Mutations in a minibinder against a Mitsuokella helix-turn-helix protein

The starting design is a 94-residue minibinder that rests its first and fourth helices against a helix-turn-helix domain-containing protein from Mitsuokella. All structures and binding effects described here are computed, not measured.

Target sequence: MEINVVAVRLAMANKGMTLTQLAKKAHISQQTACRYVTHGGNGSAPTFYKIGKALGVEPSSLVLVRQ

Starting binder sequence: NEEEKESLREEIDRLIKQAKDLLKVLPEERGDKKLIKGVKQIIKAFERVRDGKAKAKDAKKMVKQFAKEFKDASPLVSLLLFILEQLLKVVRSQ

Predicted starting complex, target first:
């Protein structure tokens, strides 16, 4: 499951949330939060769930879907 | 070709791991037993399809039945369904 960094950043902007605040609210490390906010790559389903919950969005909306 | 088959197998394994890891996050509530059992059975069906011991249509039928019963139950269930639908897409390309 590939991370949609743009979707994560947009959801953060809508909440006015920083990377550090996201890490705290989602109960993930700052290093993990940095992957989802900045670097991208493959993510884990539990982390997508935690981040989606913290941002108030559907976790699957943070997964990069190709058409 | 062997490289394409190995790549598809790796993607199937990755998605199966995602479903198993998400299942571990489910709260231990009495109402979740049927959901957990259903997901475990679907994972086993995908493992059999991966191993050439079952057809993709067998897993598809189980996913459809699960979706009818549990659709819109929670954001966690919606993410589980998303993973299972991705698995269906990958196994159909076998």
């Amino acid at each position: 499951m590939e991370i949609n960094v743009v979707a994560v950043r947009l959801a953060m902007a809508n909440k006015g949330m920083t990377l550090t605040q996201l890490a705290k609210k989602a109960h993930i490390s700052q290093q993990t939060a940095c992957r989802y906010v900045t670097h991208g790559g493959n993510g884990s389903a539990p982390t997508f769930y935690k981040i989606g919950k913290a941002l108030g969005v559907e976790p699957s909306s943070l997964v990069l879907v190709r058409q | 070709n062997e490289e394409e088959k190995e790549s598809l197998r790796e993607e199937i394994d990755r998605l199966i791991k995602q479903a198993k890891d998400l299942l571990k996050v489910l709260p231990e509530e009495r109402g979740d037993k049927k959901l957990i059992k259903g997901v475990k059975q679907i994972i086993k069906a995908f493992e059999r399809v991966r191993d050439g011991k079952a057809k993709a249509k067998d897993a598809k039928k189980m996913v459809k039945q699960f979706a009818k019963e549990f659709k819109d139950a929670s954001p966690l269930v919606s993410l589980l369904l998303f993973i299972l639908e991705q698995l269906l897409k990958v196994v159909r390309s076998q």

On binder helix 1, Q18 lies against target M1, S44 and A45, with D21, L22 and V25 covering target A45 and P46. On helix 4, L76, L79, F82 and I83 form a hydrophobic face spanning target M1, A45, Y49, P59, S60, V63 and V65. Each trial mutates the best design so far, called the template.

Trial 1 makes F82M, replacing a ring that lies against target S60, V63 and V65. Relative to the template, the predicted effect is to reduce binding. The variant cannot be placed reliably on the target, so a preference for a rigid ring over a flexible chain is only an inference.

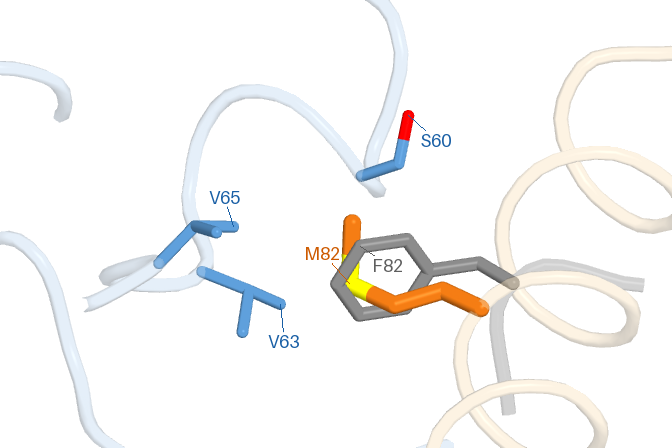
F82M beside target S60, V63 and V65, with the old side chain in gray, the new one in orange and target residues in blue. Here and below, any dashes link polar atoms that lie close in one sampled model; a bond that most other predictions lack is treated as absent in the text.

Trial 2 makes I83M, where the isoleucine touches target M1. Versus the template, this variant is probably a far weaker binder. No dependable pose emerges, though the branched isoleucine may supply a shape that methionine cannot reproduce.

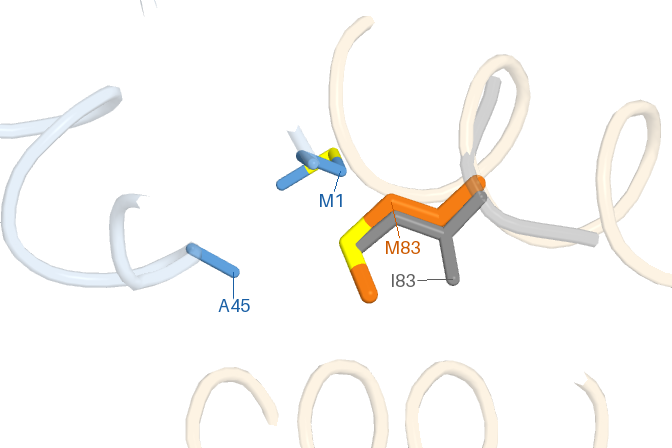
I83M with target M1 and A45.

Trial 3 combines I83M with L22Q, changing side chains that touch target M1 and A45, respectively. For binding, the pair is predicted to be very harmful. The pose is again uncertain, and because I83M alone does comparable damage, the effect of the polar glutamine is unknown.

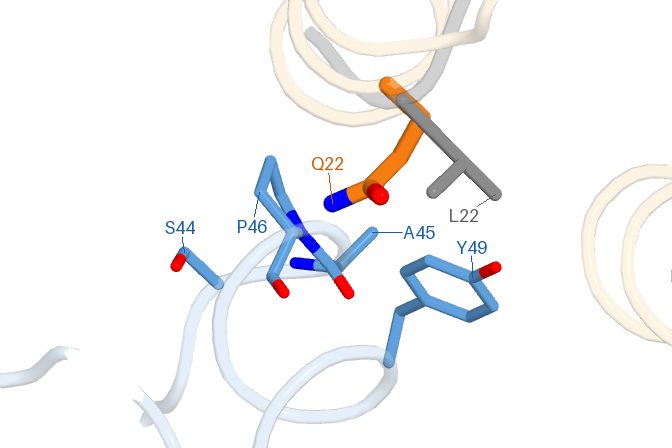
L22Q, with the variant laid onto the earlier design's pose, near target S44, A45, P46 and Y49.

Trial 4 makes P75L on helix 4, where the proline only grazes target E58 and P59. The computed effect is to improve binding greatly, and the variant becomes the template. Leucine settles against target K53, E58 and P59. It probably covers the proline ring and the aliphatic parts of the charged side chains, and its backbone amide may also suit the helix.

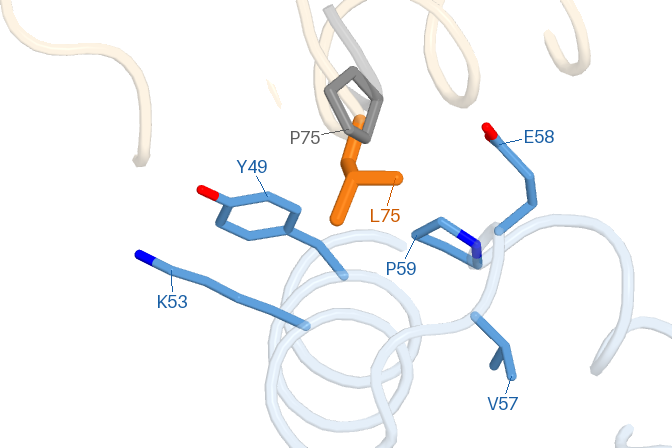
P75L with target Y49, K53, V57, E58 and P59.

Trial 5 pairs Q18T with L22K. Binder Q18 hydrogen-bonds to the backbone of target G43 and A45, while L22 now touches target Y49 as well as A45. The variant is expected to bind far more weakly than the template. Its placement is unresolved. Threonine may be too short for those bonds, and lysine brings charge to a nonpolar contact, but the effects cannot be separated.

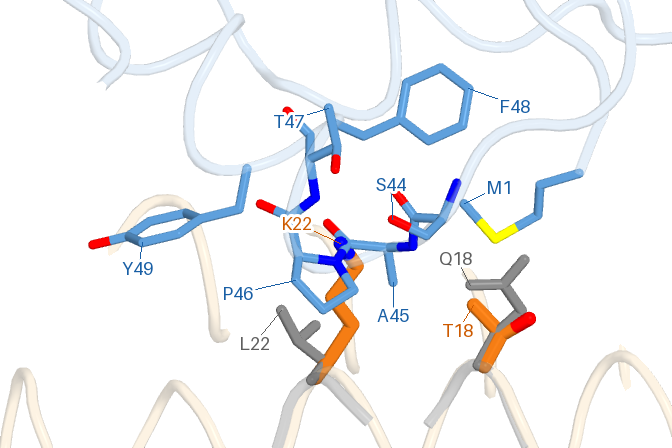
Q18T and L22K, laid onto the earlier design's pose, with target M1 and S44 through Y49.

Trial 6 makes D21N, at an aspartate resting on target P46. The mutation is predicted to be very harmful to binding. Asparagine still touches P46, while binder V25 loses target Y49. The negative charge may matter, but the contacts do not explain so large an effect.

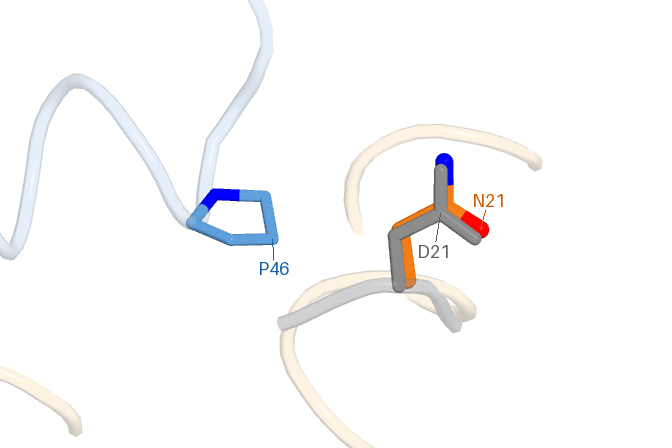
D21N with target P46.

Trial 7 makes L22M, at the leucine against target A45 and Y49. Its modelled effect is to reduce binding sharply. Methionine keeps A45 but trades Y49 for P46, suggesting that branched leucine fits better beside the tyrosine ring.

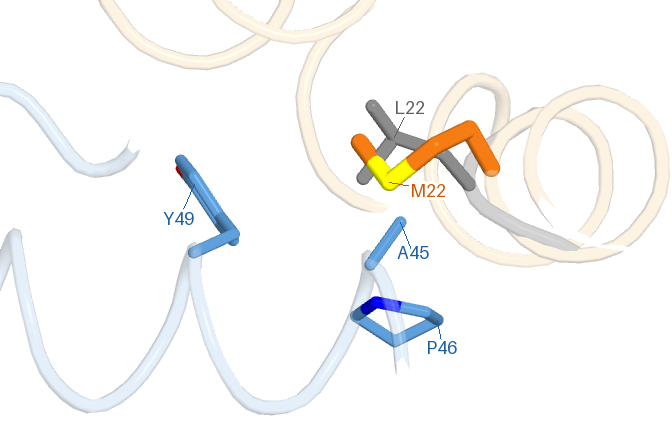
L22M with target A45, P46 and Y49.

Trial 8 makes L76I, at another leucine touching target Y49. The variant is predicted to bind about as well as the template, which is retained. Isoleucine keeps the contact, so this position appears to tolerate a change in branching.

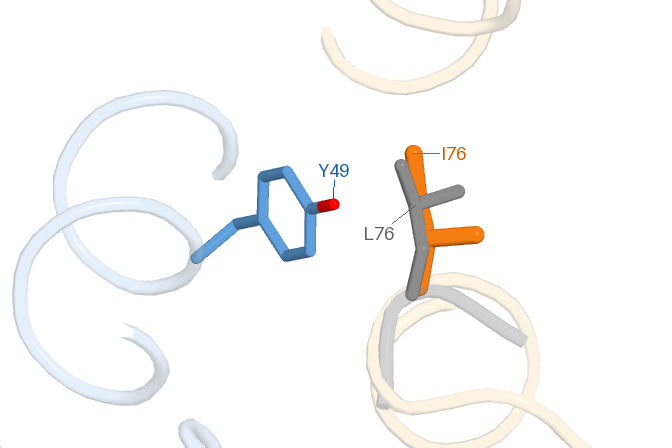
L76I with target Y49.

Trial 9 combines Q18D and L22M, replacing the glutamine bonded to the target backbone and the leucine on target A45 and Y49. Together they are computed to harm binding severely. Binder D18 touches only target M1, without the hydrogen bonds, and M22 touches only target A45. Binder V25, L75 and L79 lose target Y49, K53 and S60, respectively, although F82 gains target M1. Aspartate is shorter than glutamine and lacks its amide donor, but L22M is very damaging alone, so Q18D's share is unclear.

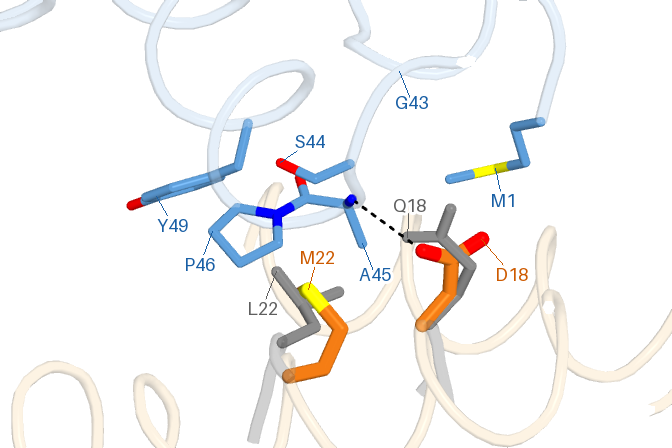
Q18D and L22M with target M1, G43, S44, A45, P46 and Y49.

Trial 10 makes L76F, substituting a ring for the leucine on target Y49. This does essentially nothing to predicted binding and is not carried forward. Phenylalanine still meets Y49, while binder V25 no longer does. The larger hydrophobic side chain seems to fit without a net gain.

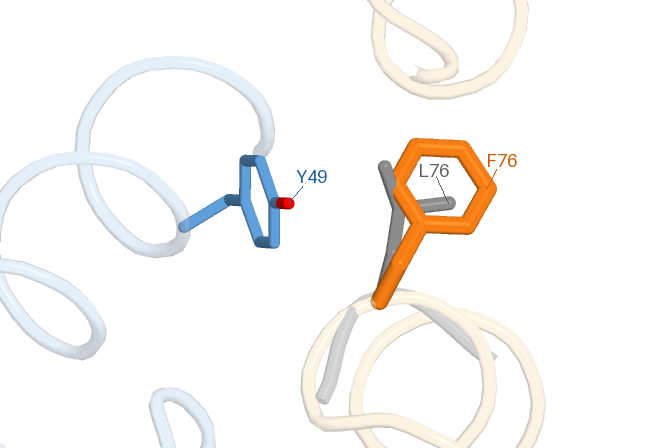
L76F with target Y49.

Trial 11 makes Q18H, at the glutamine that touches target M1, S44 and A45 and bonds to the G43 and A45 backbone. Versus the template, this is probably the weaker binder. Histidine touches M1 and A45 but bonds to the M1 backbone instead, and binder F82 also gains M1. The new bond apparently does not compensate for the original ones.

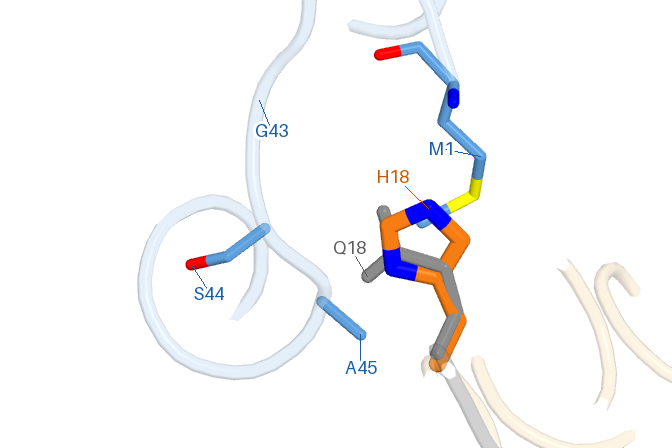
Q18H with target M1, G43, S44 and A45.

Trial 12 makes L76A, shortening the side chain on target Y49. The change is predicted to harm binding. Alanine still touches Y49 but probably buries less of it. Binder V25 also loses Y49, although that loss was tolerated with L76F.

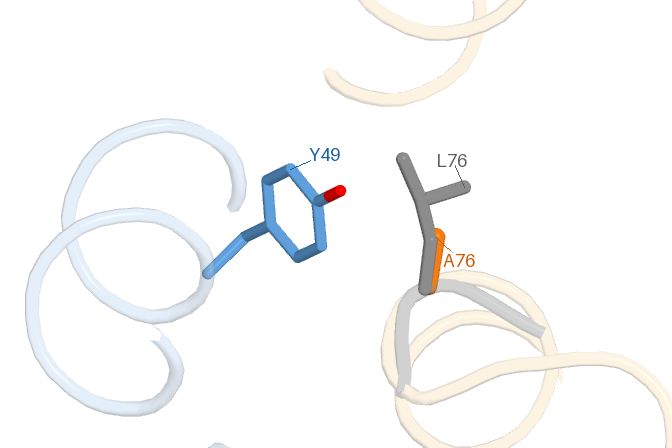
L76A with target Y49.

Trial 13 makes S78R on helix 4, where serine scarcely reaches target E58. The predicted effect is to improve binding, and the variant becomes the template. Arginine forms a salt bridge with E58, so its length and positive charge probably account for the gain.

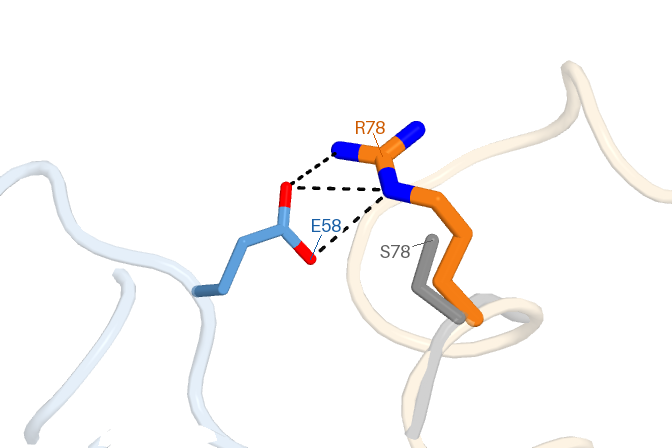
S78R with target E58.

Trial 14 makes L76K, again at the leucine on target Y49. The variant is expected to be a weaker binder than the template. Lysine keeps that contact, but binder V25 loses target P46 and Y49. A charged group may be a poor match for this largely nonpolar site.

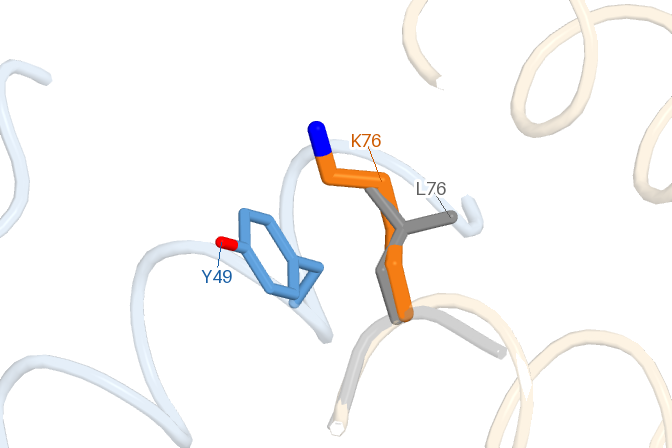
L76K with target Y49.

Trial 15 makes K89R, at a helix 4 lysine with no persistent target contact. For predicted binding, the mutation is inconsequential, and the template stays. Arginine merely brushes target V65, consistent with a peripheral position and an unchanged charge.

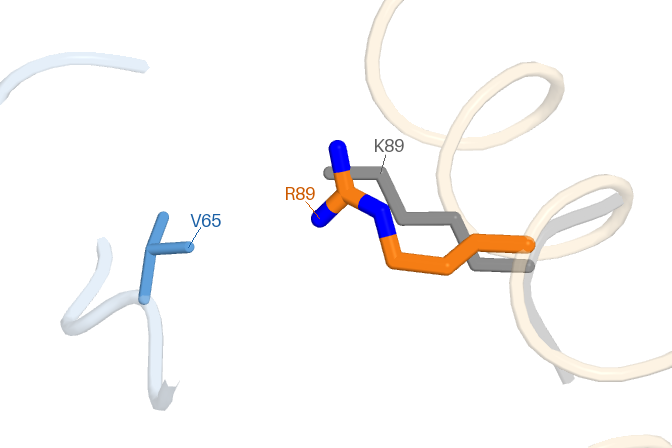
K89R with target V65.

Trial 16 pairs L75E with L79V. In the template, L75 touches target Y49, K53, E58 and P59, and L79 touches target A45, Y49, P59 and S60. The computed effect is to reduce binding greatly, and no trustworthy pose is found. Glutamate may repel target E58 and valine may leave a gap, but neither is tested alone.

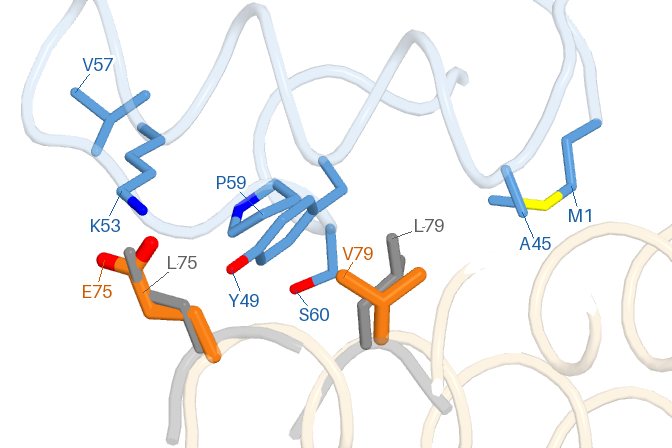
L75E and L79V with target M1, A45, Y49, K53, V57, P59 and S60.

Trial 17 combines E4R, at a helix 1 position with no lasting target contact, and L79F, at the leucine on target A45, Y49, P59 and S60. The variant is predicted to be the stronger binder and becomes the template. Binder R4 still makes no stable contact. F79 keeps target A45, P59 and S60, gives up Y49 and adds M1, F48 and V63, while binder L22 picks up Y49 again. Fuller hydrophobic packing by the ring is a plausible cause, though a contribution from E4R cannot be excluded.

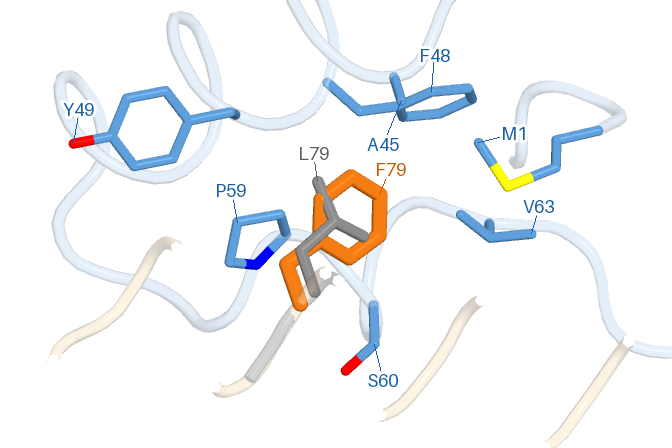
L79F with target M1, A45, F48, Y49, P59, S60 and V63.

Trial 18 makes Q18Y, at the glutamine still lying on target M1, S44 and A45 and bonded to G43 and A45. The mutation is predicted to be harmful to binding. Tyrosine bonds to the backbone of target M1 and G43 and touches M1 and A45. Like histidine, it loses the A45 bond and the S44 contact, suggesting that a slender amide suits this site better than a ring.

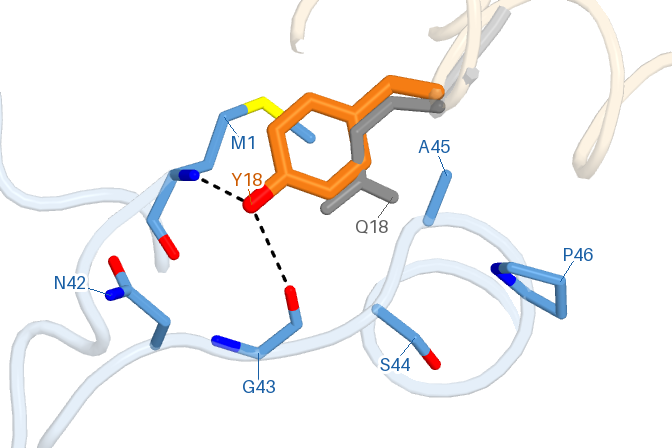
Q18Y with target M1 and N42 through P46.

The best design overall carries E4R, P75L, S78R and L79F. It is predicted to bind far better than the starting design, and its interface is modelled with confidence.

Final binder sequence: NEERKESLREEIDRLIKQAKDLLKVLPEERGDKKLIKGVKQIIKAFERVRDGKAKAKDAKKMVKQFAKEFKDASLLVRFLLFILEQLLKVVRSQ

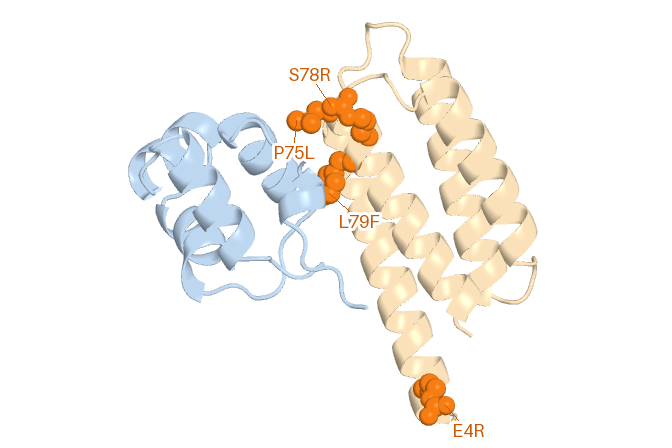
The whole final complex, with the target in pale blue, the binder in pale orange and side chains that differ from the start as orange spheres.

Against this target, the predictions favor a well-filled hydrophobic face on binder helix 4. Leucine at 75, against target Y49, K53, E58 and P59, gives the largest gain, and arginine at 78 adds a salt bridge to target E58. Phenylalanine at 79 reaches target M1, F48 and V63, though it is tested only alongside E4R. Binder F82 and I83 are each preferred to methionine. Position 76 accepts leucine, isoleucine or phenylalanine against target Y49, and position 89 takes lysine or arginine equally.

On binder helix 1, the predictions favor keeping Q18 for its bonds to the target G43 and A45 backbone, D21 against target P46, and L22 against target A45 and Y49. They disfavor histidine or tyrosine at 18, asparagine at 21, methionine at 22, and alanine or lysine at 76. Polar replacements at 22 or 75 also appear best avoided, although that evidence comes only from paired mutations.